The target is a PqqD family protein from Ectothiorhodospiraceae.

Target sequence: MASAPDPNPATTQRCWQAATLPAAHIRQWEQRWVVYDHRSGETHLLEGAAGALFQWLHQAPRTEMELIEKCDRDWGQDVADAEAFTEQLLAELRRRQLVKERK

Starting minibinder: QEEEEEEEEEEELEEVERLFRETVPRATILFGFYPSPISNRREKIRFLRKLIEIVREFRALDRQ

Predicted complex (target, then binder):
């Protein structure tokens, strides 16, 4: 049996986690999160989906598929492509060193 | 009367914005789906005061 290449191992197997930041440096009110990054001294304001994804990842690592399903469930009526939306949010959070891929 | 209230709100907003810049000099804002949260001056004042309070709490924790 010839093995087919894995159909989308990077997409289905990606696992994300929040940067290790103390919970005391994260505050939430309404749909806003304020996150202090003691490593850089920067303070980040996250709103809406960006804050919700960050908070969910801060609780536990999640696969990218889980994150896409959450965004689709919670904001799918407002976005045309939940996968692209989620990947854009993750890229922005990663660029700011608030999340990272595991391994 | 209405004009005086608007002028007072604008003055308060300017004062709170000044305090915010002094308190949070290196703020980075990342908006997910929402482009701008605030268009009302009173709500913006309340939002900035809340941010200032939170940042002061963070600074107090860092001193420990």
């Amino acid at each position: 049996m010839a093995s087919a290449p894995d159909p989308n191992p990077a997409t289905t197997q990606r696992c994300w986690q929040a940067a290790t930041l103390p919970a005391a440096h994260i505050r939430q009110w309404e749909q806003r999160w304020v996150v202090y990054d003691h490593r850089s001294g920067e303070t980040h304001l996250l709103e809406g989906a960006a804050g919700a994804l960050f908070q969910w990842l801060h609780q536990a690592p999640r696969t990218e598929m889980e994150l896409i399903e959450k965004c689709d469930r919670d904001w799918g009526q407002d976005v045309a492509d939940a996968e692209a939306f989620t990947e854009q949010l993750l890229a922005e959070l990663r660029r700011r060193q608030l999340v990272k891929e595991r391994k | 009367q209405e004009e005086e209230e608007e002028e007072e709100e604008e003055e308060e907003l300017e004062e709170v914005e000044r305090l915010f810049r002094e308190t949070v000099p290196r703020a980075t804002i990342l908006f997910g789906f929402y482009p701008s949260p605030i268009s009302n001056r009173r709500e913006k004042i309340r939002f900035l005061r809340k941010l200032i309070e939170i940042v002061r709490e963070f600074r107090a924790l860092d001193r420990q």

Every structure here is a prediction, and every binding outcome is inferred from those structures without any measurement.

What happens with lysine in place of the binder's Phe58? The swap is predicted to be deleterious. From its helix, phenylalanine rests against the target's His25, Arg27, Val34 and Tyr36, while the lysine design cannot be placed with confidence. A flexible, positive side chain probably suits this partly aromatic, arginine-bearing patch poorly.

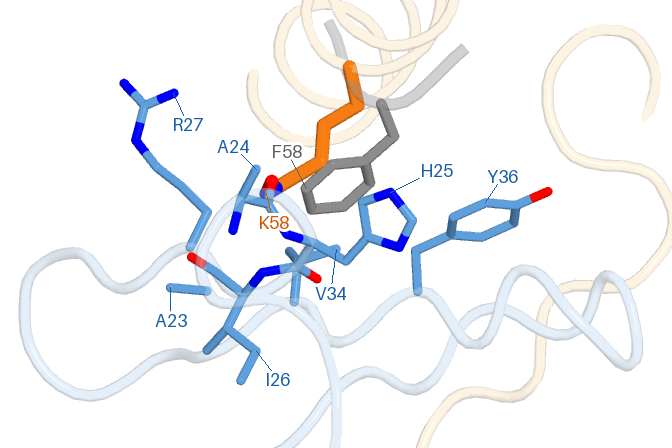
Lysine (orange) in place of binder Phe58 (gray), with target residues (blue) including His25, Arg27, Val34 and Tyr36. Here and below, any dashes link polar atoms that lie close in one sampled model; the text goes by what most predictions agree on, which may be fewer bonds.

How does the binder fare with glutamine in place of Val24 and tryptophan in place of Ile29? The pair is predicted to be neutral, and the starting design remains the current lead. Glutamine keeps valine's contact with target Thr43 and adds a hydrogen bond to it. Tryptophan, though larger, lies against target Leu45 just as isoleucine does.

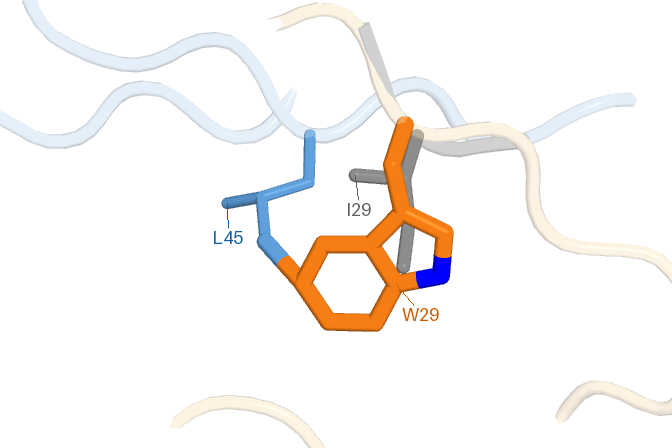
Tryptophan in place of Ile29, beside target Leu45.

What about phenylalanine in place of Ala27, on the binder's strand? This is a large predicted gain and becomes the current lead. Alanine only grazes target Thr43, whereas the ring covers both Thr43 and Leu45, probably burying exposed nonpolar surface. Binder Leu30 also gains a backbone hydrogen bond to target Glu47, extending the pairing between the two proteins' strands.

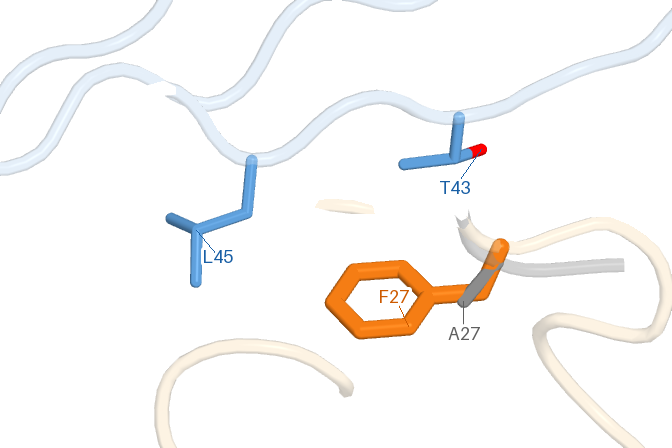
Phenylalanine in place of Ala27, with target Thr43 and Leu45.

Does lysine in place of the binder's Arg26 change anything? The swap is predicted to be neutral and is not kept. Lysine loses the salt bridge to target Glu42, but still lies along the target's Gly41 and Glu42 and hydrogen-bonds to the backbones of Ser40 and Thr43. The salt bridge itself seems dispensable.

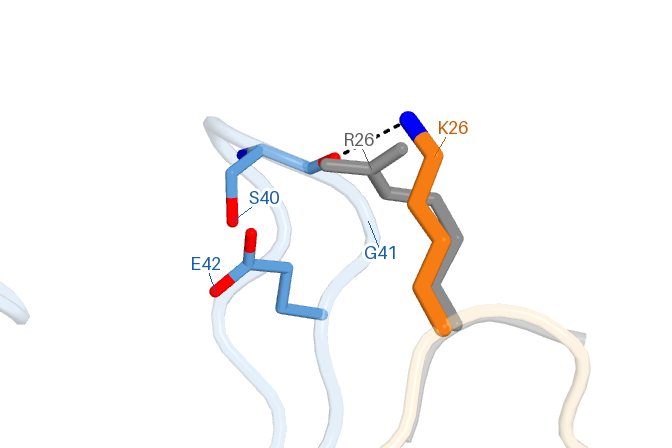
Lysine in place of Arg26, with target Ser40, Gly41 and Glu42.

And tyrosine in place of the same Arg26? This design is predicted to bind more weakly than the current lead. Tyrosine still touches target Glu42 and pairs with the Thr43 backbone, but gives up the salt bridge, the Ser40 hydrogen bond and the Gly41 contact. A long, positive side chain that reaches Ser40 may be what arginine and lysine both supply.

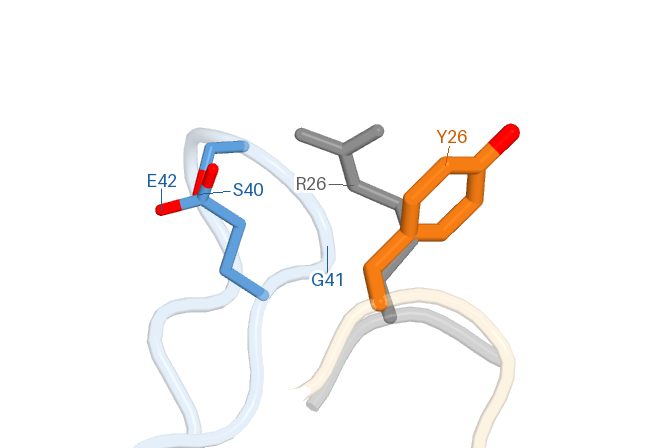
Tyrosine in place of Arg26, with target Ser40, Gly41 and Glu42.

What follows from phenylalanine in place of the binder's Ile29, together with arginine in place of Glu57? The result is a predicted loss. Phenylalanine keeps the contact with target Leu45 and adds one with Glu47. Arginine replaces a salt bridge to target Arg27 with two positive charges close together. Repulsion is a plausible cause, though neither swap is tested alone.

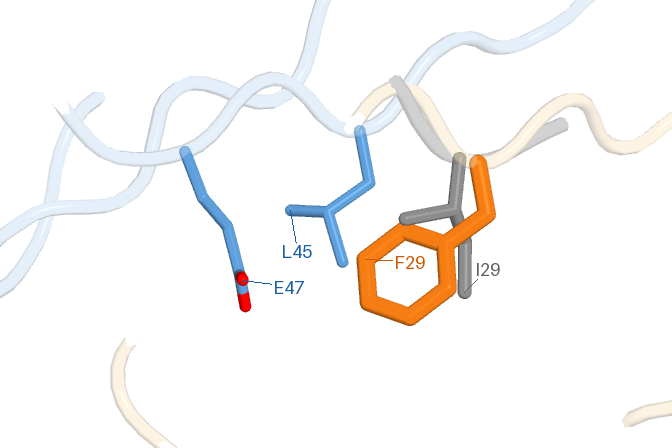
Phenylalanine in place of Ile29, with target Leu45 and Glu47.

What does valine in place of the binder's Ile54 do? It is predicted to be deleterious. Both side chains reach from the helix to the target's Arg27, Trp29 and Val34, so the contact partners do not explain the difference. Valine, one carbon smaller, may fill the space less snugly.

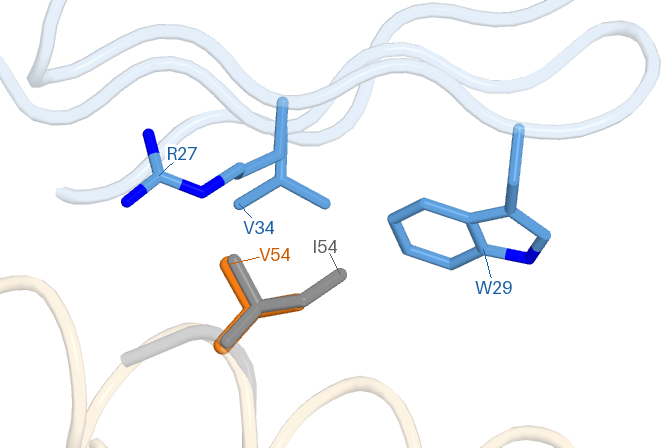
Valine in place of Ile54, with target Arg27, Trp29 and Val34.

How do lysine in place of Leu30 and tyrosine in place of Phe58 affect the binder? They bring a large predicted loss, with no reliable bound arrangement. In the current lead, Leu30 nestles among the target's Leu46, Ala50, Glu92, Leu93 and Arg96, and Phe58 spans target Ala24 through Arg27, plus Val34 and Tyr36. Burying either a charge or a hydroxyl could be costly, and the trial cannot separate the two.

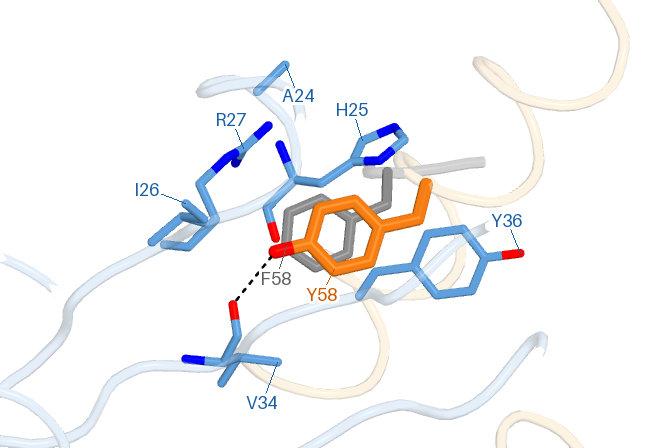
Tyrosine in place of Phe58, with target residues including His25, Arg27, Val34 and Tyr36.

What comes of alanine in place of the binder's Gly32 and isoleucine in place of its Phe47? The pair is predicted to be beneficial, and both enter the current lead. At the strand's end, glycine hardly meets target Glu47, whereas alanine touches the target's Ala50 and Leu89 and forms a backbone hydrogen bond with Ala49. On the helix, isoleucine keeps phenylalanine's contacts with target Trp29 and Arg32, while binder Leu51 takes over the one with Leu45. Alanine's added contacts could explain the gain, but neither swap is isolated.

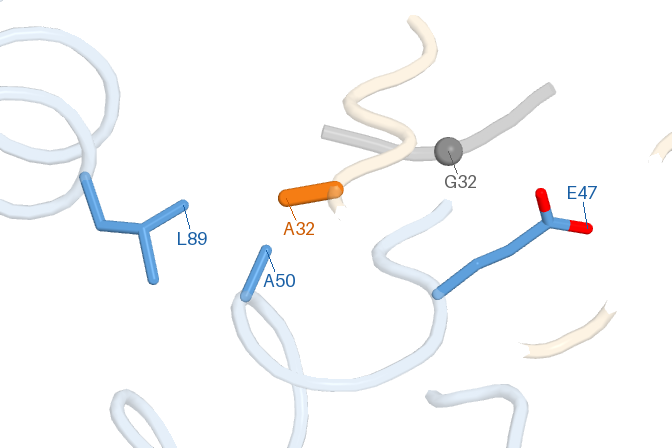
Alanine in place of Gly32, with target Glu47, Ala50 and Leu89 and the old binder laid onto the new pose.

What about proline in place of Phe33, in the binder's loop? The design is predicted to bind more tightly and becomes the current lead. Proline keeps the contacts with target Trp75 and Phe85 and drops the one with Asp78. Nearby, binder Ala32 gains a backbone hydrogen bond to target Glu47, and binder Leu30 reaches target Leu89. Proline's rigid ring may hold the end of the strand in a favorable shape.

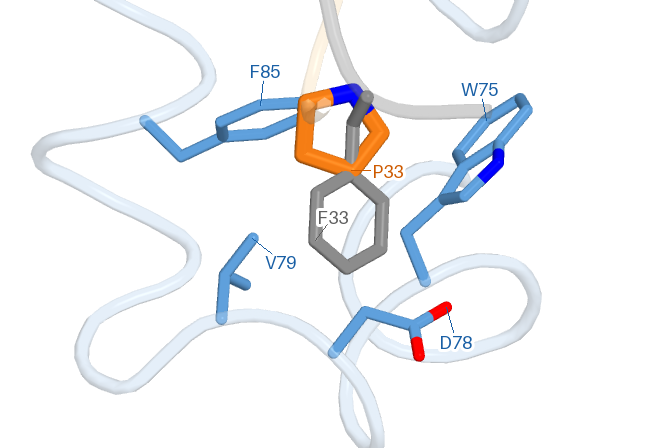
Proline in place of Phe33, with target Trp75, Asp78, Val79 and Phe85.

What is the effect of alanine in place of the binder's Ile47? It is a large predicted loss. Isoleucine now leans on target Arg32, while alanine only brushes target Trp29. Backbone hydrogen bonds from binder Ile29 to target Arg96 and from binder Ala32 to target Glu47 also disappear. The bulk of isoleucine, or of the earlier phenylalanine, may help seat the whole binder.

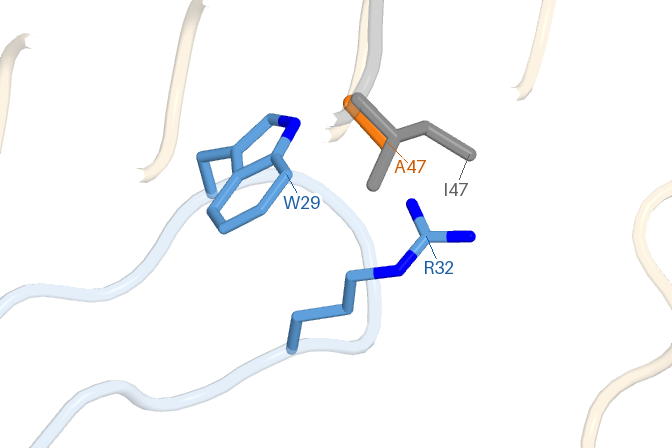
Alanine in place of Ile47, with target Trp29 and Arg32.

How does serine in place of the binder's Val24 fare? It is predicted to be strongly deleterious. Valine sits against target Thr43 from the loop before the strand, but the small, polar serine makes no lasting contact. Farther along, binder Ile29 loses its bond to target Arg96 and binder Leu30 its contact with target Leu89, suggesting that the strand shifts.

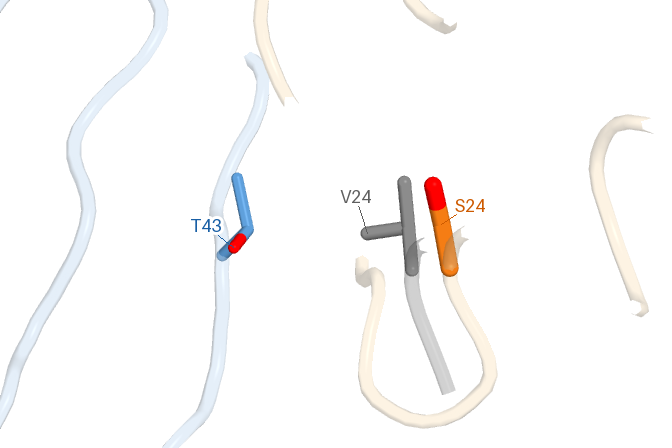
Serine in place of Val24, beside target Thr43.

What happens with alanine in place of Asp62, near the binder's C-terminus? The swap is predicted to be neutral, so aspartate stays. Its hydrogen bond to target His25 disappears, and alanine makes no regular contact. Water can probably substitute for such a bond at the rim of the interface.

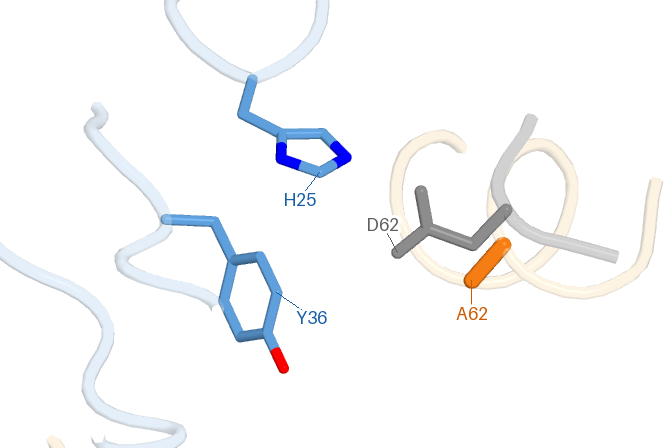
Alanine in place of Asp62, with target His25 and Tyr36.

And leucine in place of the binder's Val24? This design is predicted to bind much more weakly. Leucine still touches target Thr43, but the binder's strand loses contacts with target Gly41 and Leu89 and a backbone bond to Glu47. Size alone is an unlikely explanation, since glutamine is tolerated in an earlier design with a second swap. The local contacts leave the cause unclear.

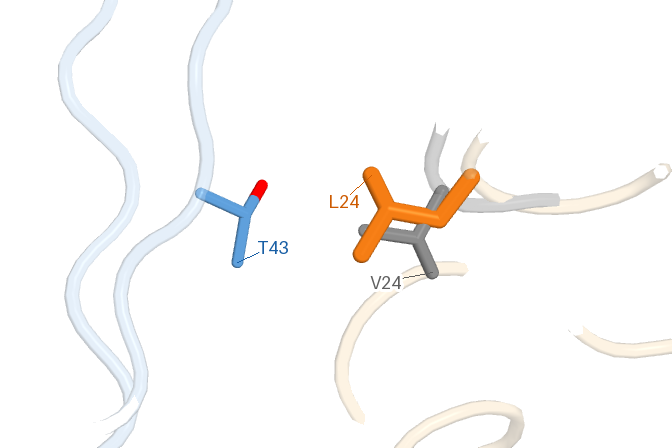
Leucine in place of Val24, beside target Thr43.

What does asparagine in place of the binder's Arg63 do? It is predicted to be neutral, leaving the current lead unchanged. Neither residue makes sustained contact with the target from this end of the helix, which probably explains the tolerance.

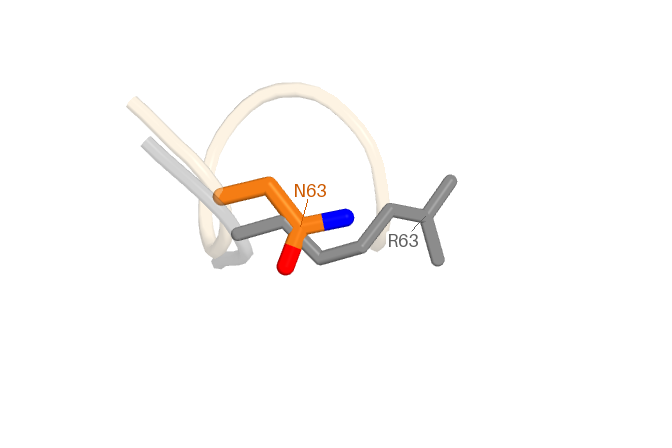
Asparagine in place of Arg63, with no target residue near enough to draw.

How about serine in place of Thr28, within the binder's strand? This swap is also predicted to be neutral and is not kept. Serine preserves the backbone hydrogen bonds to target Thr43 and Leu45 and the hydrogen bond to His44. It loses threonine's packing against His44 but gains a hydrogen bond to target Arg96, perhaps an even trade.

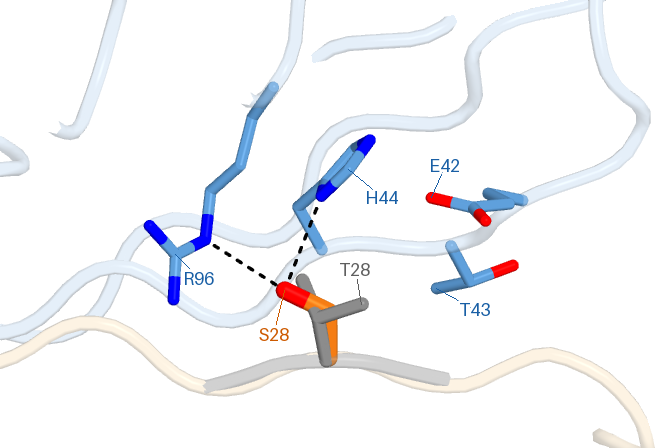
Serine in place of Thr28, with target Glu42, Thr43, His44 and Arg96.

The best design overall carries Phe27, Ala32, Pro33 and Ile47. It has a confidently modelled interface and is predicted to bind much more tightly than the starting design.

Final sequence: QEEEEEEEEEEELEEVERLFRETVPRFTILFAPYPSPISNRREKIRILRKLIEIVREFRALDRQ

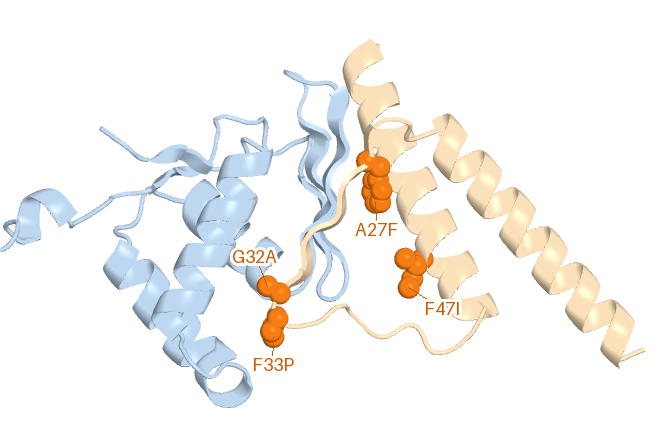
The final complex, with the target pale blue, the binder pale orange and side chains that differ from the start as orange spheres.

Against this target, the predictions favor a binder strand that pairs with the target's backbone from Thr43 to Ala49. Along it, they favor arginine or lysine at binder position 26, phenylalanine at 27 and threonine or serine at 28. The best design also places Leu30 and Ala32 against the target's helices, though neither is tested alone. Valine at 24 and proline at 33 are the preferred flanking residues.

On the binder's helix, the predictions favor substantial nonpolar side chains: isoleucine at 47 and 54 and phenylalanine at 58, facing the target's Arg32, Trp29, Val34 and Tyr36. Glutamate at 57 complements target Arg27, while binder positions 62 and 63 appear tolerant. The predictions argue against shrinking 47 or 54, serine or leucine at 24, tyrosine at 26 and lysine at 58. Less certainly, because the evidence comes from paired swaps, they also discourage a positive charge at 30 or 57.